The target is a bacterial glutathione peroxidase.

Target sequence: MDQHSIYQLRAKNMAGEEISLEKYRGKVVLIVNTASKCGQAPQLEKLEELYQDYKKDGFVVLGFPCGQFAGQEPLEGEDIAEYCQINYGVSFPMFDKVDVRGPNTHPVFRFMASRQKNGKFSVRPWWNYYKFLVGRDGKVIDYWITYTQPDVPRIRKTIEKALAVGTPVE

Starting binder: PEELFNDPDLTPEQQQFFRDFFEAMEKYRRAKAQGNEEEVAATVERLDALQKAADDVGAAELLSDFFAQ

A model of the two together, with the target as the first chain:
């Protein structure tokens, strides 16, 4: 129920189960709109590297597949997760395919698009692999566009700073 | 993209944003083609900053709409 936090939001996982993002309370969360057939899909390997490097400190990546940009996510459901695991080693959570713009925009991305809701910025992705960082309190910290590789020093520094703030609630 | 630079329905600040954004995109493309990794990194930082500035001038949704077409 926190103002400007992601914890009121829900998303379906690959099994079709509705997951409350409160599940990630106390963790630093990187939310990414993905496309398995995009030329930028090798970012998935770098996202996995970040996840593995920081997961023991309370970091998680949440992948949201989206087919709205040049049809570059043609797969459905568990086929997306399987493809990403086989080709890029992805082990972080992947959710069911969503819209990130237009009238059917998923609530997570409506949240990112509204400064009134998130308290900081109004951002609609214009391509695949936008990365949105959310702190341990569920509030947005920063974001990076498609072309910013997930493992650049400024992203790692921002993740580490976010991880240093507060202790996760058990 | 030049139609956006002079679209009379856009504010001067929005027009300038689109000029700056597409200039940065062209620099990015040129740096990628040349294999100039230092310039690629610099133009990506510029593009991140421009995306963040788009919200301040009301251009963020317009930018998304342009690429959705």
């Amino acid at each position: 129920m926190d103002q400007h936090s992601i914890y009121q939001l829900r998303a379906k996982n690959m099994a079709g189960e509705e997951i409350s993002l409160e599940k990630y309370r106390g963790k630093v969360v990187l939310i990414v709109n993905t496309a398995s057939k995009c030329g930028q899909a090798p970012q998935l390997e770098k996202l996995e590297e970040l996840y593995q490097d920081y997961k023991k400190d309370g970091f998680v990546v949440l992948g949201f597949p989206c087919g709205q940009f040049a049809g570059q996510e043609p797969l459905e459901g568990e086929d997306i997760a399987e493809y990403c695991q086989i080709n890029y080693g992805v082990s972080f959570p992947m959710f069911d395919k969503v819209d990130v713009r237009g009238p059917n925009t998923h609530p997570v991305f409506r949240f990112m698009a509204s400064r009134q809701k998130n308290g900081k910025f109004s951002v609609r992705p214009w391509w695949n692999y936008y990365k949105f960082l959310v702190g341990r309190d569920g509030k947005v910290i920063d974001y990076w566009i498609t072309y910013t590789q997930p493992d650049v020093p400024r992203i790692r520094k921002t993740i580490e700073k976010a991880l240093a703030v507060g202790t996760p609630v058990e | 993209p030049e139609e956006l630079f002079n679209d009379p329905d856009l504010t001067p600040e929005q027009q300038q944003f689109f000029r700056d954004f597409f200039e940065a995109m062209e620099k990015y493309r040129r740096a990628k083609a040349q294999g100039n990794e230092e310039e690629v990194a610099a133009t990506v930082e510029r593009l991140d900053a421009l995306q963040k500035a788009a919200d301040d001038v009301g251009a963020a949704e317009l930018l998304s709409d342009f690429f959705a077409q």

Every structure and outcome here, and so every statement about binding, is computed rather than measured.

## Mutant 1: F67→W

We begin in the binder's fourth helix, where F67 rests against the target's W126. With tryptophan in its place, the mutant ranks worse than the starting design, which remains our template, the best design so far. W67 still touches W126, but the binder's F21 and M25 no longer do, and its Q51 stops leaning on the target's Y130. The larger ring may be too bulky here.

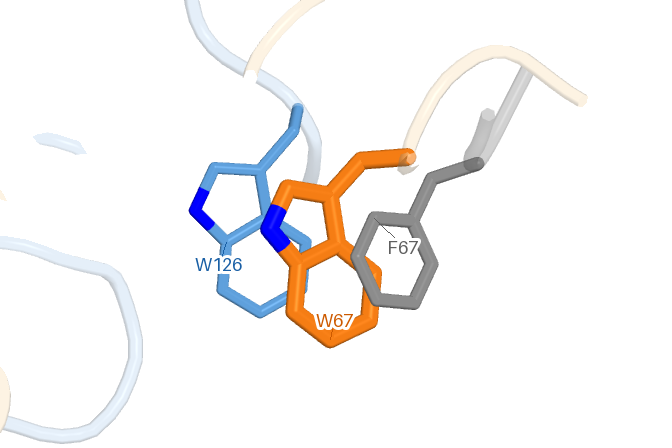
F67→W beside the target's W126, with the old side chain gray, the new one orange and the target's residue blue. Dashes in these pictures mark polar contacts in a single prediction; the text follows the consensus of the predictions, so the two can differ.

## Mutant 2: F21→L

The binder's F21 meets that same target tryptophan from helix 2. Leucine here makes a poorer predicted binder. The model cannot place this mutant reliably, so we have no contacts to explain why.

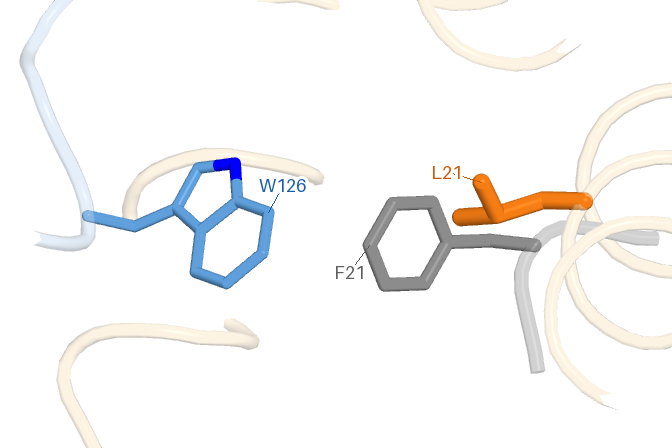
F21→L, with the target's W126.

## Mutant 3: E61→D

Back in helix 4, the binder's E61 lies against the target's R124. Shorten it to aspartate, and predicted binding is improved. D61 forms a salt bridge with R124, probably because the shorter chain puts the same negative charge in a better place. This mutant becomes the template.

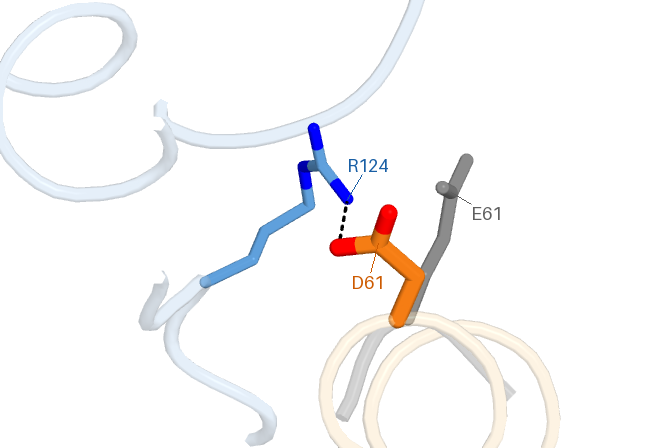
E61→D, with the target's R124.

## Mutant 4: Y28→F

Y28, in the binder's helix 2, sits against the target's Y147. Removing its hydroxyl leaves predicted binding essentially unchanged, and the template stays. F28 keeps the contact, which suggests that the ring is enough for it.

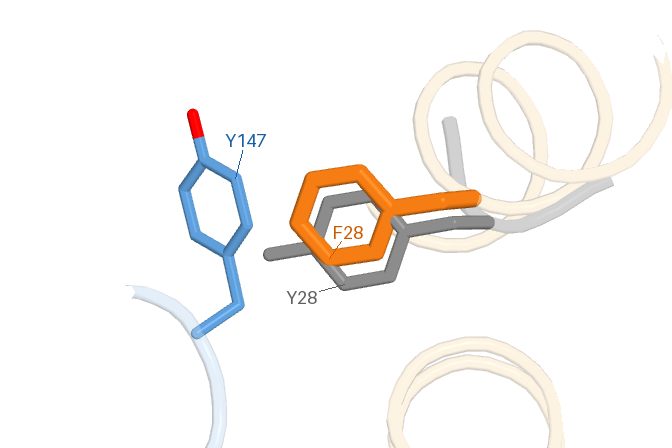
Y28→F, with the target's Y147.

## Mutant 5: D65→E

The binder's D65, in helix 4, makes a salt bridge with the target's R101. The glutamate mutant ranks about level with the template and is set aside. E65 has no lasting contact with the target, so that bridge appears dispensable.

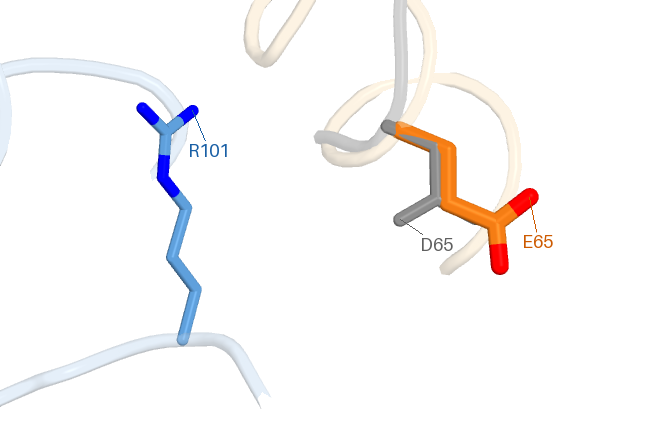
D65→E, with the target's R101.

## Mutant 6: F67→M

We return to the binder's F67, against the target's W126, this time with methionine. By the model, this mutant is far more likely to bind, and it becomes the template.

M67 still touches W126. Nearby, the binder's D61 adds a backbone hydrogen bond and close packing with the target's R124, and the binder's S64 bonds to that arginine's backbone. A slim, flexible side chain may let helix 4 settle against this loop in a way that neither aromatic ring allows.

Notice that the binder's L47 loosens from the target's I145, and that F21 and M25 leave W126, just as they do with tryptophan at 67. Losing those contacts with W126 therefore seems insufficient to explain the first mutant's result.

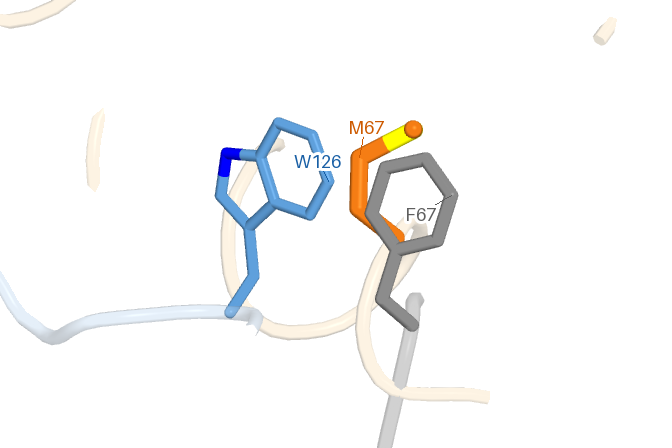
F67→M, with the target's W126.

## Mutant 7: E45→K

In helix 3, the binder's E45 lies along the target's R154 and forms a salt bridge with it. Reversing the charge makes little difference to the ranking, so we keep glutamate. K45 still touches R154, without the bridge. Perhaps the binder's D48, which also pairs with that arginine, is sufficient.

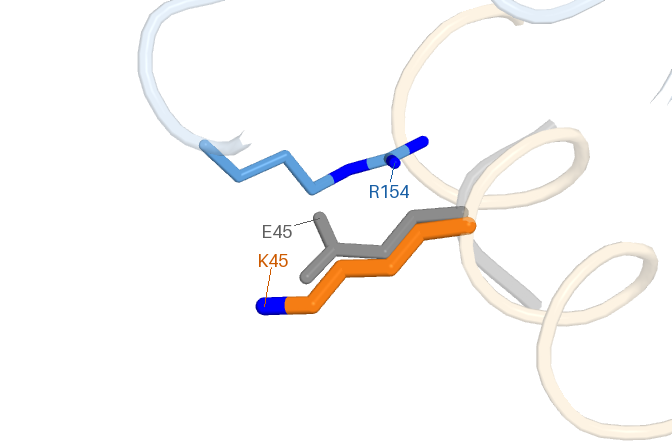
E45→K, with the target's R154.

## Mutant 8: A54→V

A54, also in the binder's helix 3, has no regular partner on the target. Predicted binding is reduced with valine, and the swap is dropped. V54 finds no partner either, while the binder's E45 loses its bridge to the target's R154 and D61 loses its backbone bond and packing with the target's R124. Branched valine suits helices less well than alanine and may disturb the binder's shape.

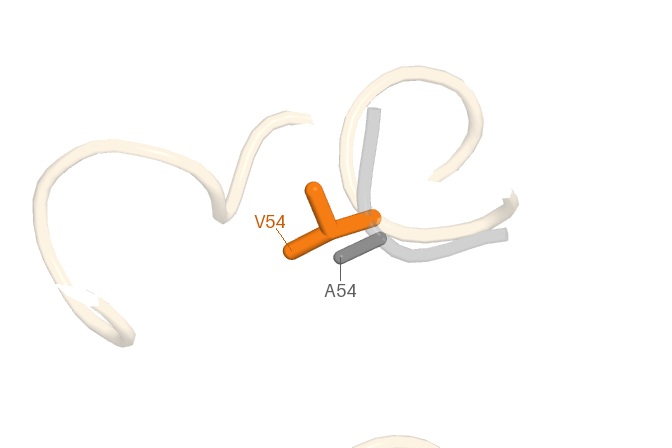
A54→V, with no target residue near enough to draw.

## Mutant 9: D55→Q

Next along, the binder's D55 forms a salt bridge with the target's R115, touches its S122 and hydrogen-bonds to that serine's backbone. Glutamine gives about as good a predicted binder, and the template is retained. Q55 gives up the bridge, keeps the S122 contacts and reaches the target's F121, while the binder's D61 loses its packing against the target's R124. The gains and losses may cancel.

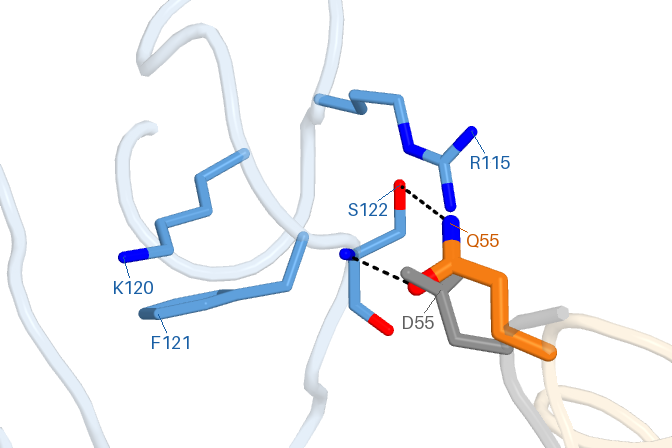
D55→Q, with the target's R115, K120, F121 and S122.

## Mutant 10: L47→K

The binder's L47, in helix 3, only grazes the target's I145 and Y147. The lysine mutant ranks far worse and is discarded. K47 actually makes firmer contact with both, but the binder's M25 leaves Y147, and its S64 stops resting on the target's R124. The likely problem is a charge pressed into a hydrophobic patch, where it gives up water for little in return.

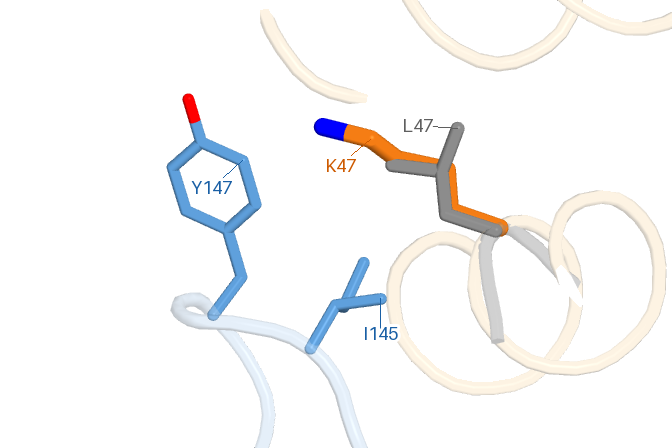
L47→K, with the target's I145 and Y147.

## Mutant 11: F5→L

F5 belongs to the binder's first helix and does not engage the target. With leucine, predicted binding hardly moves, and the template holds. L5 stays out of the interface too, which probably explains the tolerance.

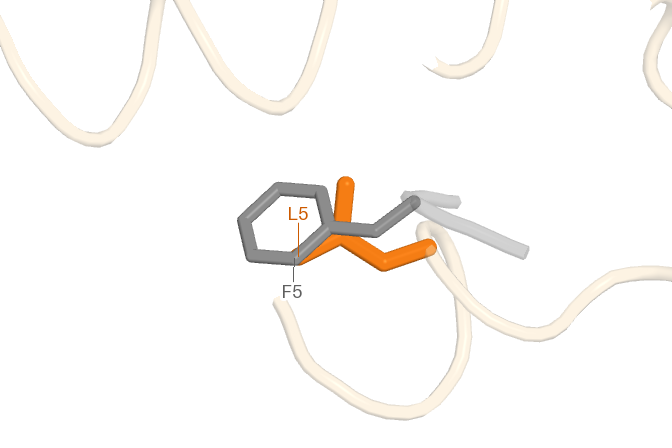
F5→L, with no target residue within drawing range.

## Mutant 12: Q51→L

The binder's Q51, in helix 3, hydrogen-bonds to the target's W126 and Y130 and nestles against Y130, Y143 and I145. Its backbone also bonds to Y143. Put leucine here, and the design is far less likely to bind, by the model, so glutamine stays.

L51 touches only W126, and the interface rearranges. The binder's E45 leaves the target's R154, and the binder's D48 trades packing on W144 for I145. The binder's D61 and M67 pick up the target's R101 and W127, respectively. Leucine has no amide for hydrogen bonding, and those bonds plausibly hold the helix in position.

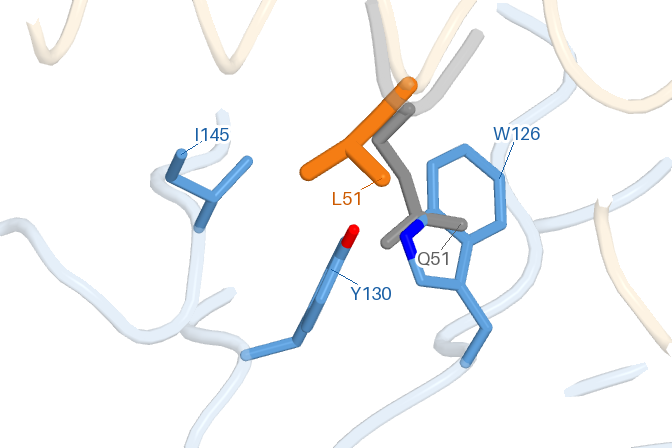
Q51→L, with the old binder overlaid on the new pose and the target's W126, Y130 and I145 drawn.

## Mutant 13: D65→N

In the current template, the binder's D65 forms salt bridges with the target's R101 and R124. Neutral asparagine ranks much the same and is not carried forward. N65 hydrogen-bonds to R101, while the binder's D61 and S64 lose some of their contact with R124. As with glutamate, the result suggests that salt bridges from this position are optional.

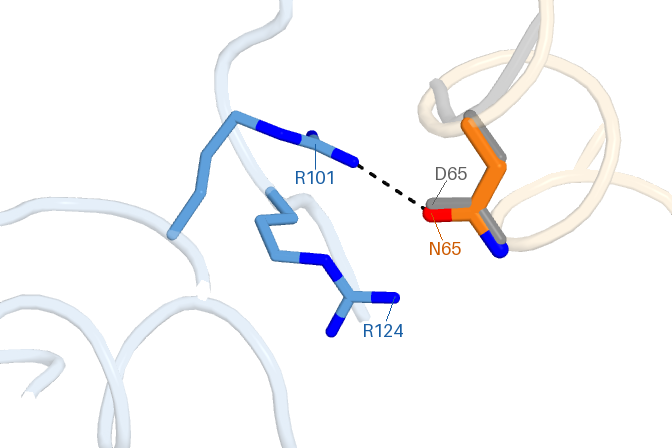
D65→N, with the target's R101 and R124.

## Mutant 14: S64→E

Its neighbor in the binder, S64, hydrogen-bonds to the target's R101 and to the backbone of R124, which it also rests against. Predicted binding is roughly unchanged with glutamate, so serine remains. E64 lets go of R101 but keeps the backbone bond, adds a salt bridge to R124 and touches the target's V123 and W126. The binder's Q51 also reaches V123, while its D61 stops packing against R124. This looks like an even exchange.

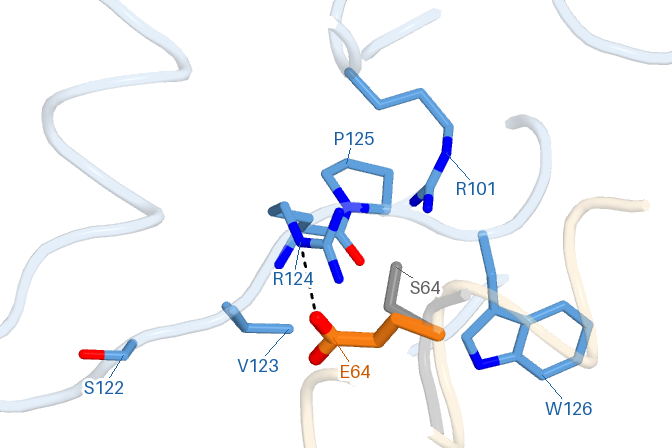
S64→E, with the target's R101 and residues S122 through W126.

## Mutant 15: Q15→R

Q15, in the binder's helix 2, makes no consistent contact with the target. Arginine gives neither an appreciably better nor a poorer predicted binder, and we leave the template alone. R15 has no target partner either, so its charge presumably matters little.

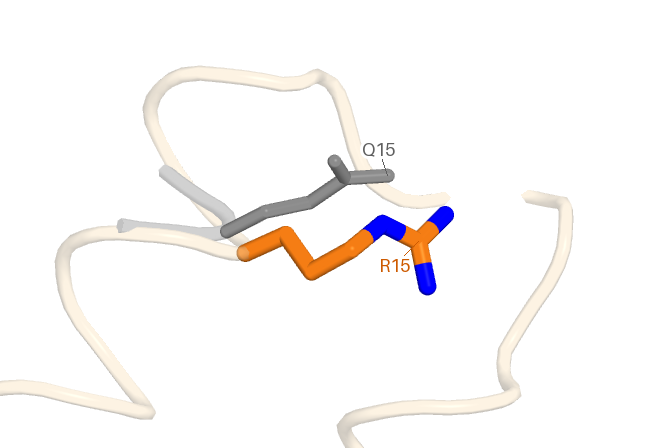
Q15→R, with no target residue close enough to show.

## Mutant 16: D48→I

In helix 3, the binder's D48 lies against the target's W144, hydrogen-bonds to T148 and the backbone of I145, and forms a salt bridge with R154. Isoleucine sharply reduces predicted binding, and the swap is rejected. The model finds no trustworthy placement for the mutant. A hydrocarbon side chain cannot make any of those polar bonds, which is the likely reason.

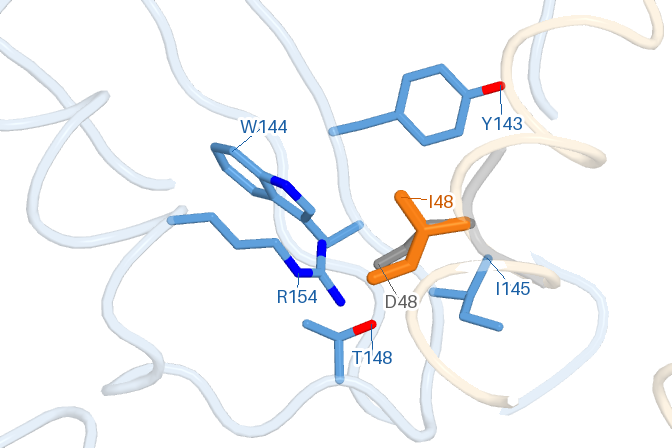
D48→I, with the mutant overlaid on the earlier pose and the target's Y143, W144, I145, T148 and R154 drawn.

## What this target wants

The best design carries E61→D/F67→M. It ranks far better than the start, and the model is confident of its interface.

Final binder: PEELFNDPDLTPEQQQFFRDFFEAMEKYRRAKAQGNEEEVAATVERLDALQKAADDVGAADLLSDFMAQ

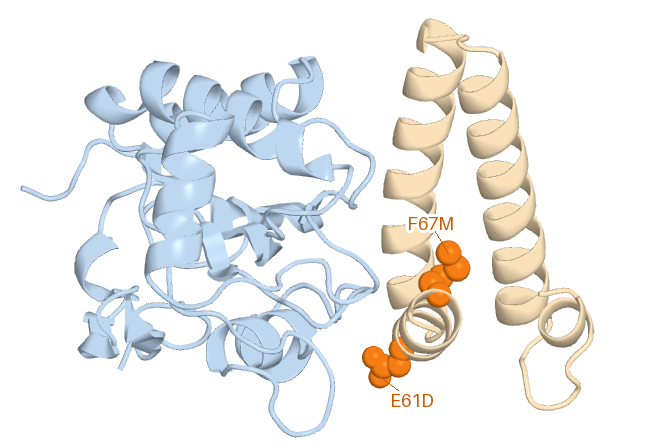
The final complex, with the target pale blue, the binder pale orange and the side chains changed from the start as orange spheres.

The predictions favor polar anchors on the binder's helix 3: aspartate at 48, facing the target's I145 backbone, T148 and R154, and glutamine at 51, bonding to the target's W126 and Y130. Beside them, they favor hydrophobic leucine at 47. The binder's M25, V44 and an aromatic ring at 28 cover the target's Y147, and the binder's K52 pairs with the target's D142, although of these only 28 is tested.

On helix 4, the model prefers a short acid at 61 for the target's R124 and flexible methionine at 67 for its W126. Binder positions 45, 55, 64 and 65 tolerate the swaps tried, even when salt bridges come or go, as do 5 and 15 outside the interface.

The predictions argue against hydrophobic replacements at 48 and 51, lysine at 47, aromatic bulk at 67, valine at 54 and, at least in the starting design, leucine at 21.